# Tuning a nanobody against ribosomal RNA small subunit methyltransferase E

The starting design is a 120-residue nanobody modelled against ribosomal RNA small subunit methyltransferase E from an Acidobacteriota bacterium. All structures here are computed, and every change in binding is a prediction rather than a laboratory measurement.

Target sequence: MRHRIYIDAIQPTVTVSGDEFHHSIRVVRLREGEAVEVFDRTGKMAHAIVESIARDQAVLKIGDEIASRESSLNITLAMAIIQMEKFELVLQKATELGVRAIIPLVTDRIELRAERYAGKHERWERILFEAVKQSGRSVVPAIESPASFDDVIALGGLKIVFDADASPSTVEPRDRVTLFIGPEGGWSERELALARDHGAHFQRLGPRRLRAETAAIVATAVIAARFADL

Starting nanobody: EVQLLESGGGEVQPGGSLRLSCAASGFTISTHLMSWYRQAPGKQREWVSEIYSNGITYYAESVKGRFTISRDNAKNTLYLQMSSLRAEDTAVYYCAKLFFGSDLGNGNHWGQGTLVTVKP

The two are predicted to dock like this:
């Protein structure tokens, strides 16, 4: 896989400096004449060649545009607040699976207070950004502030609640879906009733109990495959 | 203190256009999921549109293709551009910010609403 460089905007010739330059030259050790890929803030991608390398910047010659690797399927992952290291793993892996947005959920049975997630937005954006670069994507998923289950289940679109005790319902493919993953303690009856009131579908992920981070990653993959993104 | 102030409502002819504004204070709209809802007389509040922090937008089927949600981060203001308005679009329109708990604020924050009336 060719190295990917984030640039401000695709132009015939682009100068790369700062953190992207240092990562490309010092960490990856790119050389003049090497082929790379670039992507910009609008999600456009192109082939490029490292034209020259100076002390604190490099010049890229931009070639042909690359067709987007972004899915037409818009997956939002709404998952209960869990331990930070596990949540950050989910950010990485859901990004690799094509997720478009992630919403940390405050649910009845979470074991951590939402305040533990305060002040982490820059860190999470960096995690998502690196996962985008590594996976060949060009659009960074949204990472939202924590929100209550009640508020998120009331949003529009197709909603699927993953529940270990569910009798699965038939769900026709859609171009947009929100996946709800509960905490280790599962969903309360109040939450299940509210989800039914908002027309959510229920699914289960096999006969064994999964950890929340496992469930989030697996649910994303299963839905992507079922809706023909994989 | 989080505050949302909707404006731009009024009377309009069928097929006309309006732009609603929601001036936000106490938080930065660019880092939050923002939504528009509406409530017609005698009906429950219904979701209309949302914009995610990364700029991804979604619309209710009844308004898709006619309404556009957007924001101006420099003005900390959310917009709803409405076109091809119909009688059934008559409602009080609310912008909303999603968040939770007393430590981060109380549930959803709603504005006072702005009335849109599409003339018969």
């Amino acid at each position: 896989m060719r190295h990917r460089i984030y640039i401000d905007a695709i132009q015939p010739t682009v100068t790369v400096s700062g953190d992207e330059f240092h990562h490309s030259i010092r960490v990856v050790r790119l050389r003049e004449g090497e082929a790379v890929e670039v992507f910009d803030r609008t999600g456009k991608m192109a082939h490029a060649i490292v034209e020259s390398i100076a002390r604190d910047q490099a010049v890229l010659k931009i070639g042909d545009e690359i067709a987007s690797r972004e899915s037409s399927l818009n997956i939002t992952l709404a998952m209960a607040i869990i331990q930070m290291e596990k949540f950050e793993l989910v950010l990485q892996k859901a990004t690799e699976l094509g997720v478009r947005a992630i919403i940390p959920l405050v649910t009845d049975r979470i074991e951590l207070r939402a305040e533990r997630y305060a002040g982490k937005h820059e860190r999470w954006e960096r995690i998502l950004f690196e996962a985008v670069k590594q996976s060949g994507r060009s659009v960074v998923p949204a990472i939202e502030s924590p929100a209550s289950f009640d508020d998120v289940i009331a949003l529009g679109g197709l909603k699927i609640v993953f529940d270990a005790d569910a009798s699965p319902s038939t769900v026709e493919p859609r171009d947009r879906v929100t996946l709800f993953i509960g905490p280790e303690g599962g969903w309360s009856e109040r939450e299940l009733a509210l989800a039914r009131d908002h027309g959510a579908h229920f699914q289960r992920l096999g006969p064994r109990r999964l950890r929340a981070e496992t469930a989030a990653i697996v649910a994303t993959a299963v839905i992507a495959a079922r809706f023909a993104d994989l | 203190e989080v505050q949302l102030l909707e404006s731009g409502g009024g009377e309009v002819q069928p097929g006309g256009s309006l732009r609603l504004s929601c001036a936000a204070s106490g938080f930065t709209i660019s880092t939050h999921l923002m939504s528009w809802y509406r409530q017609a007389p005698g009906k429950q509040r219904e979701w209309v549109s949302e914009i995610y922090s990364n700029g991804i937008t979604y619309y209710a089927e009844s308004v898709k293709g006619r309404f556009t949600i957007s924001r101006d981060n420099a003005k900390n203001t959310l917009y709803l551009q409405m076109s091809s308005l119909r009688a059934e679009d008559t409602a009080v329109y609310y912008c909303a910010k999603l968040f939770f708990g007393s430590d981060l604020g109380n549930g959803n924050h709603w504005g006072q609403g702005t009335l849109v009336t599409v003339k018969p």

Residues are numbered sequentially along each chain, without an antibody numbering scheme. The nanobody meets the target with all three binding loops. In CDR1, H32 hydrogen-bonds to target S145, and the L33 backbone to target E144. In CDR2, Y52 lies across target strand and loop residues, S53 bonds to target E144, and E50 forms a salt bridge with target R176. CDR3 rests L98 and N108 against target D151, and F100 against target V106, A114 and P146.

Each variant is built on and compared with the reference, meaning the best design so far.

1. S102F, in CDR3, ranks far worse than the starting design. The serine has no steady contact with the target, so no lost interaction explains the result. With phenylalanine the nanobody cannot be placed reliably, perhaps because the bulky ring disturbs the loop. Serine stays.

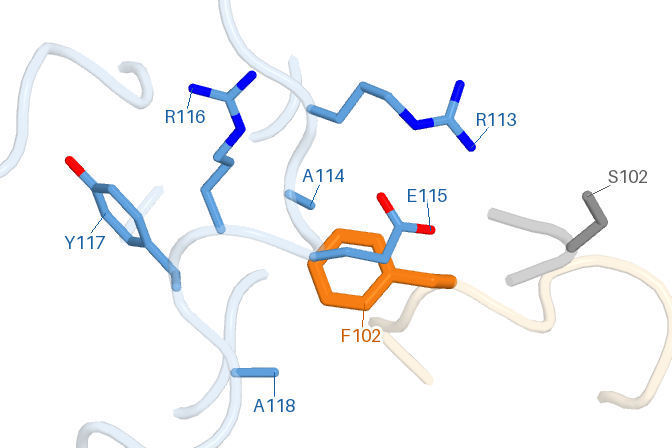
S102F overlaid on the earlier pose near target R113 to A118, with the old side chain gray, the new one orange and target residues blue. Only one of the repeated predictions is pictured each time, with dashes for its possible hydrogen bonds; the text follows the consensus of the predictions, so the two can differ.

2. T31N, in CDR1, is predicted to stabilize the complex. Threonine and asparagine both only graze target E144 and S145, so the contacts do not account for the gain. The variant becomes the reference.

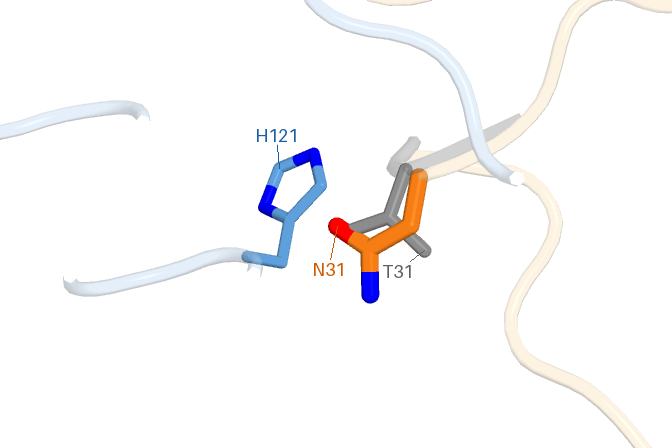
T31N, shown with target H121.

3. S53R, in CDR2, is predicted to destabilize the complex severely. The serine hydrogen-bonds to target E144 through both its backbone and its hydroxyl, while the arginine variant has no dependable binding pose. A positive charge might seem a natural partner for glutamate, but arginine is probably too long to reproduce this close fit.

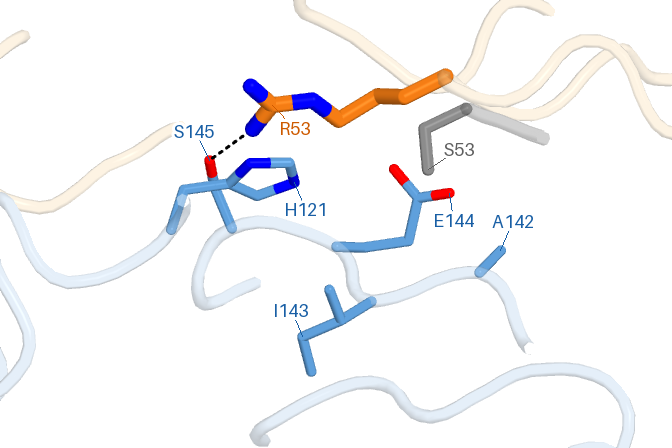
S53R beside target H121 and A142 to S145.

4. S53P/Y58L, both in CDR2, ranks far worse. In the reference, S53 bonds to target E144, while Y58 bonds to target N74 and lies against target R176. Proline has neither a hydroxyl nor a backbone NH, and leucine lacks tyrosine's ring and hydroxyl. Either loss could matter, but the variant's placement is too uncertain to show new contacts.

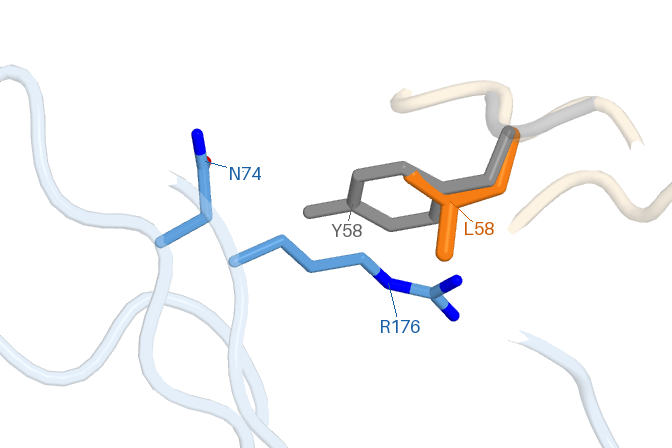
Y58L overlaid on the earlier pose, with target N74 and R176.

5. F99A/N108M, in CDR3, ranks better. Position 99 only brushes target P146, A147 and D151 before and after, suggesting that the ring contributes little there. N108 has no steady contact in the current reference, whereas the flexible methionine rests against target D151. Elsewhere, binder K64 gains a salt bridge to target D175 and binder L104 meets target A147, while some packing on target L155 and A114 is lost. Neither substitution can be credited alone, and both carry forward.

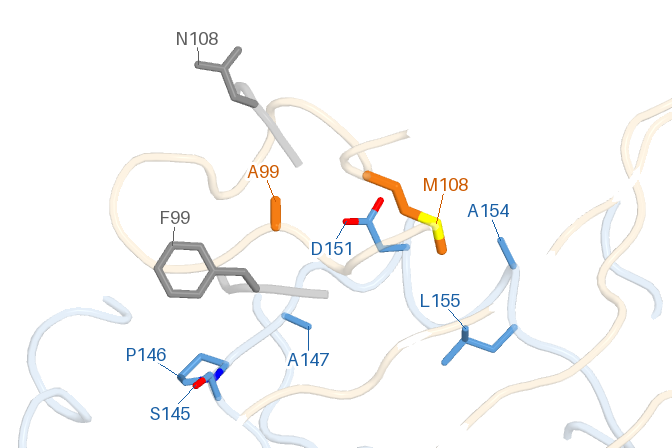
F99A/N108M with target S145 to A147, D151, A154 and L155.

6. A99E/G105R, also in CDR3, is predicted to destabilize the complex greatly. Position 99 still only skims the target, and position 105 has no steady partner as glycine or arginine. The new glutamate may be repelled by nearby target D151, or the loop may miss glycine's flexibility. Binder L104 loses its contact with target A147, and despite gains elsewhere the reference stands.

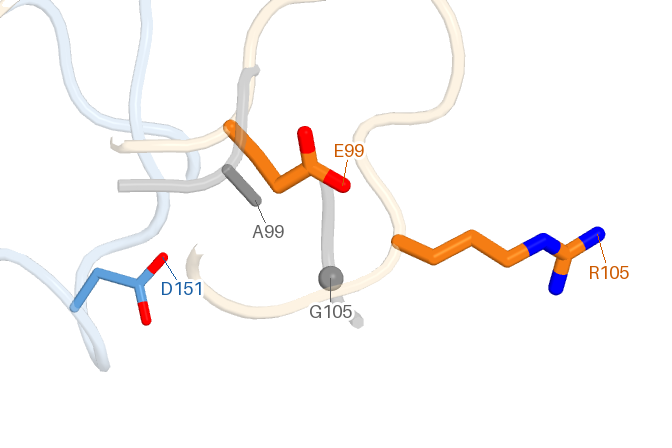
A99E/G105R, shown with target D151.

7. N106G/G107K, further along CDR3, ranks far worse. G106 gains a backbone hydrogen bond to target S148 where asparagine had no steady contact. K107, like the glycine before it, hardly reaches target D151, and it forms no salt bridge. Binder L104 again leaves target A147. Moving the glycine may change which shapes the loop can adopt, at a cost the new bond does not repay.

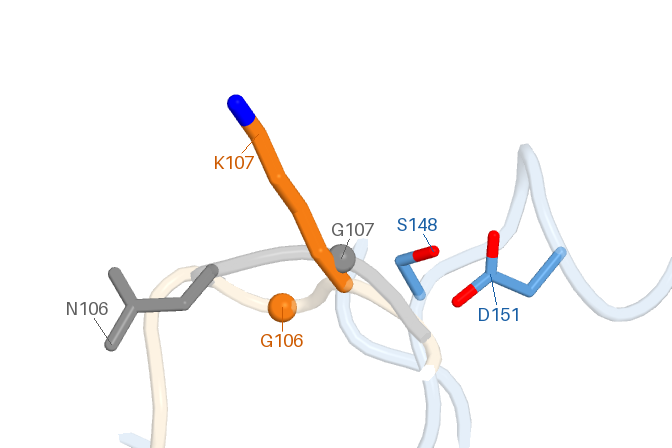
N106G/G107K near target S148 and D151, with the old binder overlaid on the new pose.

8. S102F, now on the reference carrying T31N/F99A/N108M, ranks worse. This time the ring settles against target A114, E115, Y117 and A118, where serine made no lasting contact. The extra packing does not explain the drop, though a strained loop or partial burial of the target's charged E115 might. Serine is retained.

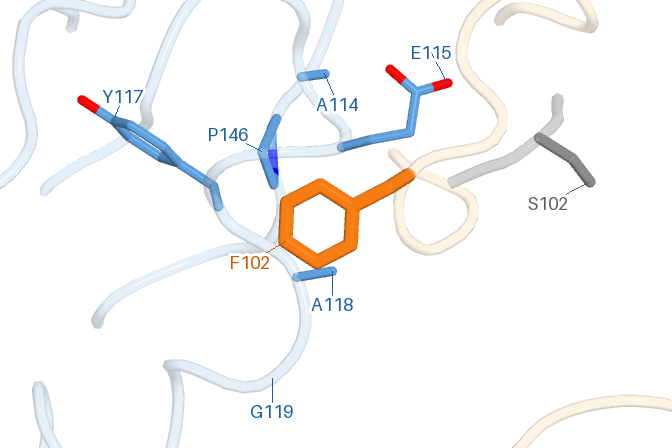
S102F near target A114, E115, Y117 and A118, with the old binder overlaid on the new pose.

9. H32N/I56D/L104K, with a substitution in each loop, is predicted to stabilize the complex. Where I56 simply leaned on target R100, D56 forms a salt bridge with it. Position 32 remains at the fringe near target E144, and K104 gives up leucine's contact with target A147. Binder E50 also gains a hydrogen bond to the target G156 backbone. The charge pair is an appealing explanation, but no variant isolates it. All three substitutions enter the reference.

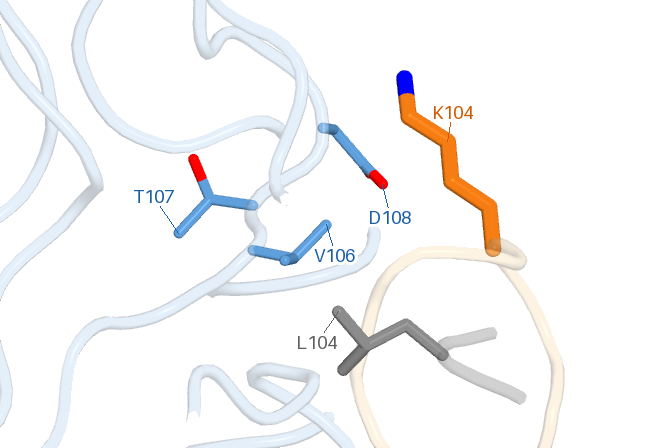
L104K with target V106, T107 and D108, the old binder overlaid on the new pose.

10. L33N/S53N/A99V, again spanning all three loops, ranks far worse. In the reference, L33 lies against target E144 and L155, S53 bonds to target E144, and A99 makes only glancing contact. The variant finds no reliable pose. Making position 33 polar probably costs hydrophobic packing, and asparagine may not match serine's geometry at 53, but the effects cannot be separated.

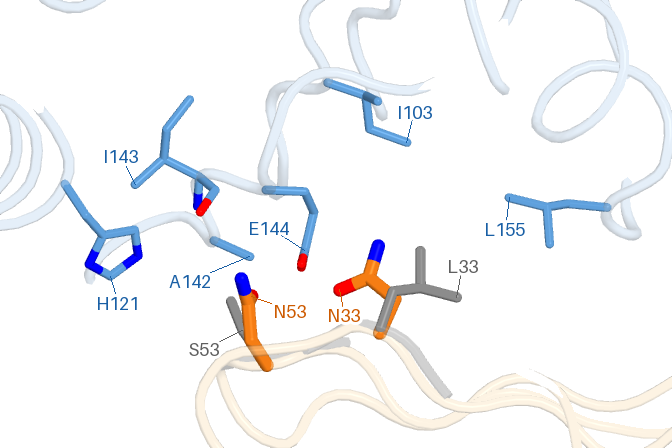
S53N and L33N overlaid on the earlier pose, with target I103, H121, A142 to E144 and L155.

11. S53H/G101L, in CDR2 and CDR3, is predicted to destabilize the complex strongly. Histidine keeps the backbone bond to target E144 and adds bonds to target H121 and the I143 backbone, but serine's side-chain bond to E144 is gone. L101 touches target V106 in place of glycine's backbone-to-backbone bond with target P146. Binder Y52 and N54 also lose contacts, suggesting that the new interactions come at the expense of the existing fit.

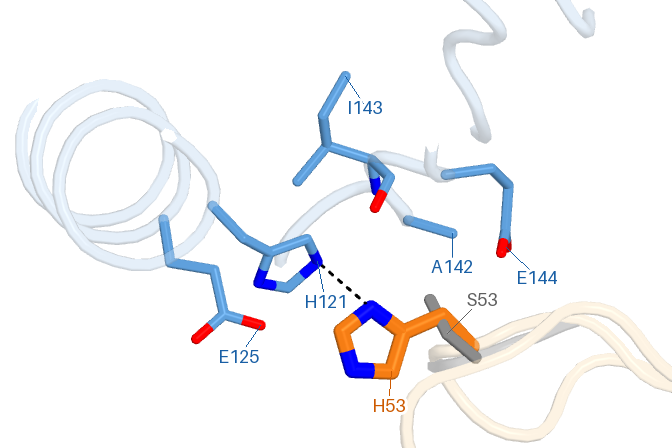
S53H among target H121, E125 and A142 to E144.

12. With S53Y/Y58N in CDR2, the design ranks far worse. The substitutions remove the serine hydroxyl that bonds to target E144 and the ring that covers target N74 and R176, and no trustworthy pose emerges. Crowding at position 53 would fit the earlier replacements there, although losing Y58 may contribute.

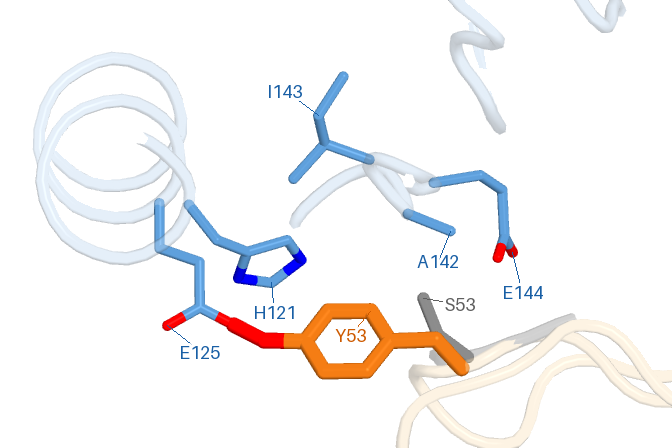
S53Y with target H121, E125 and A142 to E144.

13. Y52N/D56G/Y58Q, all in CDR2, is predicted to destabilize the complex by a wide margin. Y52 spans target T76, A101, A142 and E144 and bonds to target R176, while asparagine reaches only A142. G56 loses the salt bridge to target R100, and Q58 keeps target R176 but lets go of N74. Binder L33 also loses its backbone bond to target E144. Together, the smaller side chains seem unable to cover this surface.

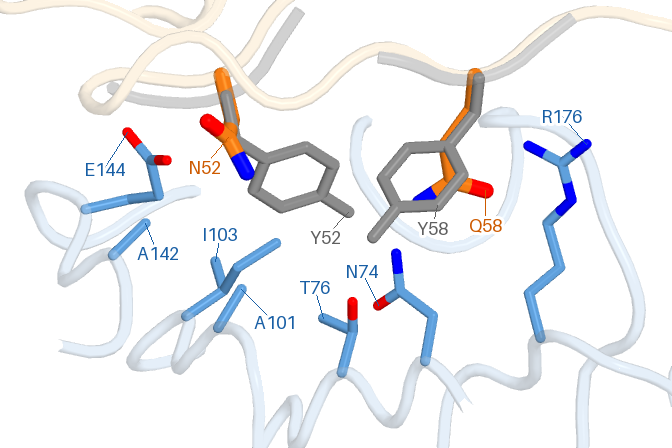
Y52N and Y58Q facing target N74, T76, A101, A142, E144 and R176.

14. N54F, in CDR2, ranks far worse. The asparagine hydrogen-bonds to the backbone of target R100 and V140. Phenylalanine lies against target R100 and A142 but cannot make those bonds, and binder K64 loses its salt bridge to target D175. As a lone substitution, this suggests that the site needs a polar partner for the target backbone more than it needs bulk.

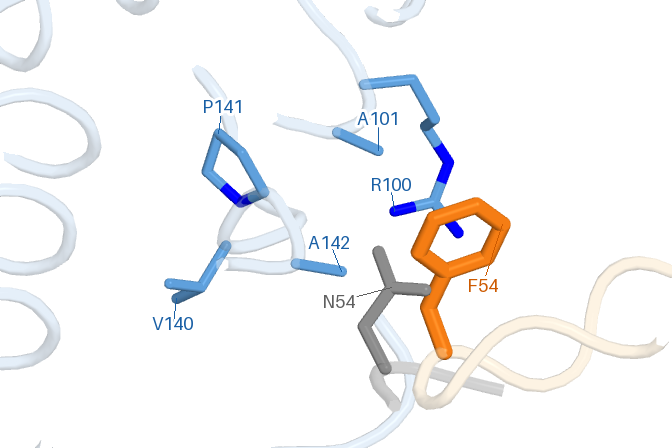
N54F beside target R100, A101 and V140 to A142.

15. N32G, in CDR1, leaves the ranking about level. Either residue only grazes target E144, which fits a side chain that contributes little. Binder E50 loses its bond to the target G156 backbone without evident cost. The reference keeps N32.

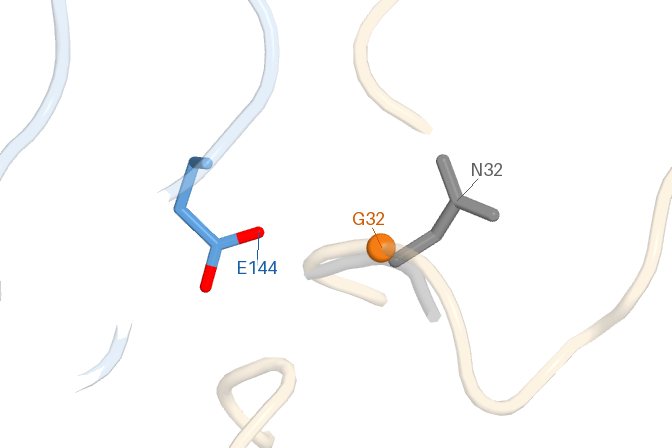
N32G, shown with target E144.

The best design overall is variant 9, which carries T31N/H32N/I56D/F99A/L104K/N108M. It ranks far better than the starting design, and its interface is predicted with confidence.

Final nanobody: EVQLLESGGGEVQPGGSLRLSCAASGFTISNNLMSWYRQAPGKQREWVSEIYSNGDTYYAESVKGRFTISRDNAKNTLYLQMSSLRAEDTAVYYCAKLAFGSDKGNGMHWGQGTLVTVKP

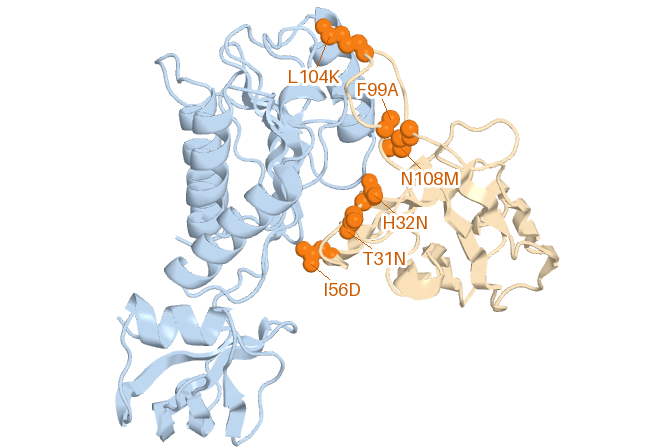
The whole final complex, with the target pale blue, the binder pale orange and side chains that differ from the start as orange spheres.

Against this target, the predictions favor a binder built around a close-fitting CDR2. That means a small serine at 53 to bond with target E144, and an asparagine at 54 to bond with the target backbone at R100 and V140. Tyrosines at 52 and 58 supply broad packing and hydrogen bonds, and an aspartate at 56 complements target R100, though these three were changed only in combinations.

Around that core, the modelled interface uses a hydrophobic L33 against target L155, with salt bridges from binder E50 and K64 to target R176 and D175. In CDR3, the nonpolar L98, F100 and M108 cover the target around A114, P146, A147 and D151, while binder G101 bonds to the P146 backbone.

The predictions disfavor replacing S53, putting a nonpolar ring at 54, trimming the CDR2 contact residues together, or placing phenylalanine at 102. Every variant that replaces a CDR3 glycine at 101, 105 or 107 also ranks far worse, although each carries another substitution. Added contacts alone are a poor guide here, and the favored designs keep the hydrogen bonds to target E144 and the nearby backbone while changing the residues around them.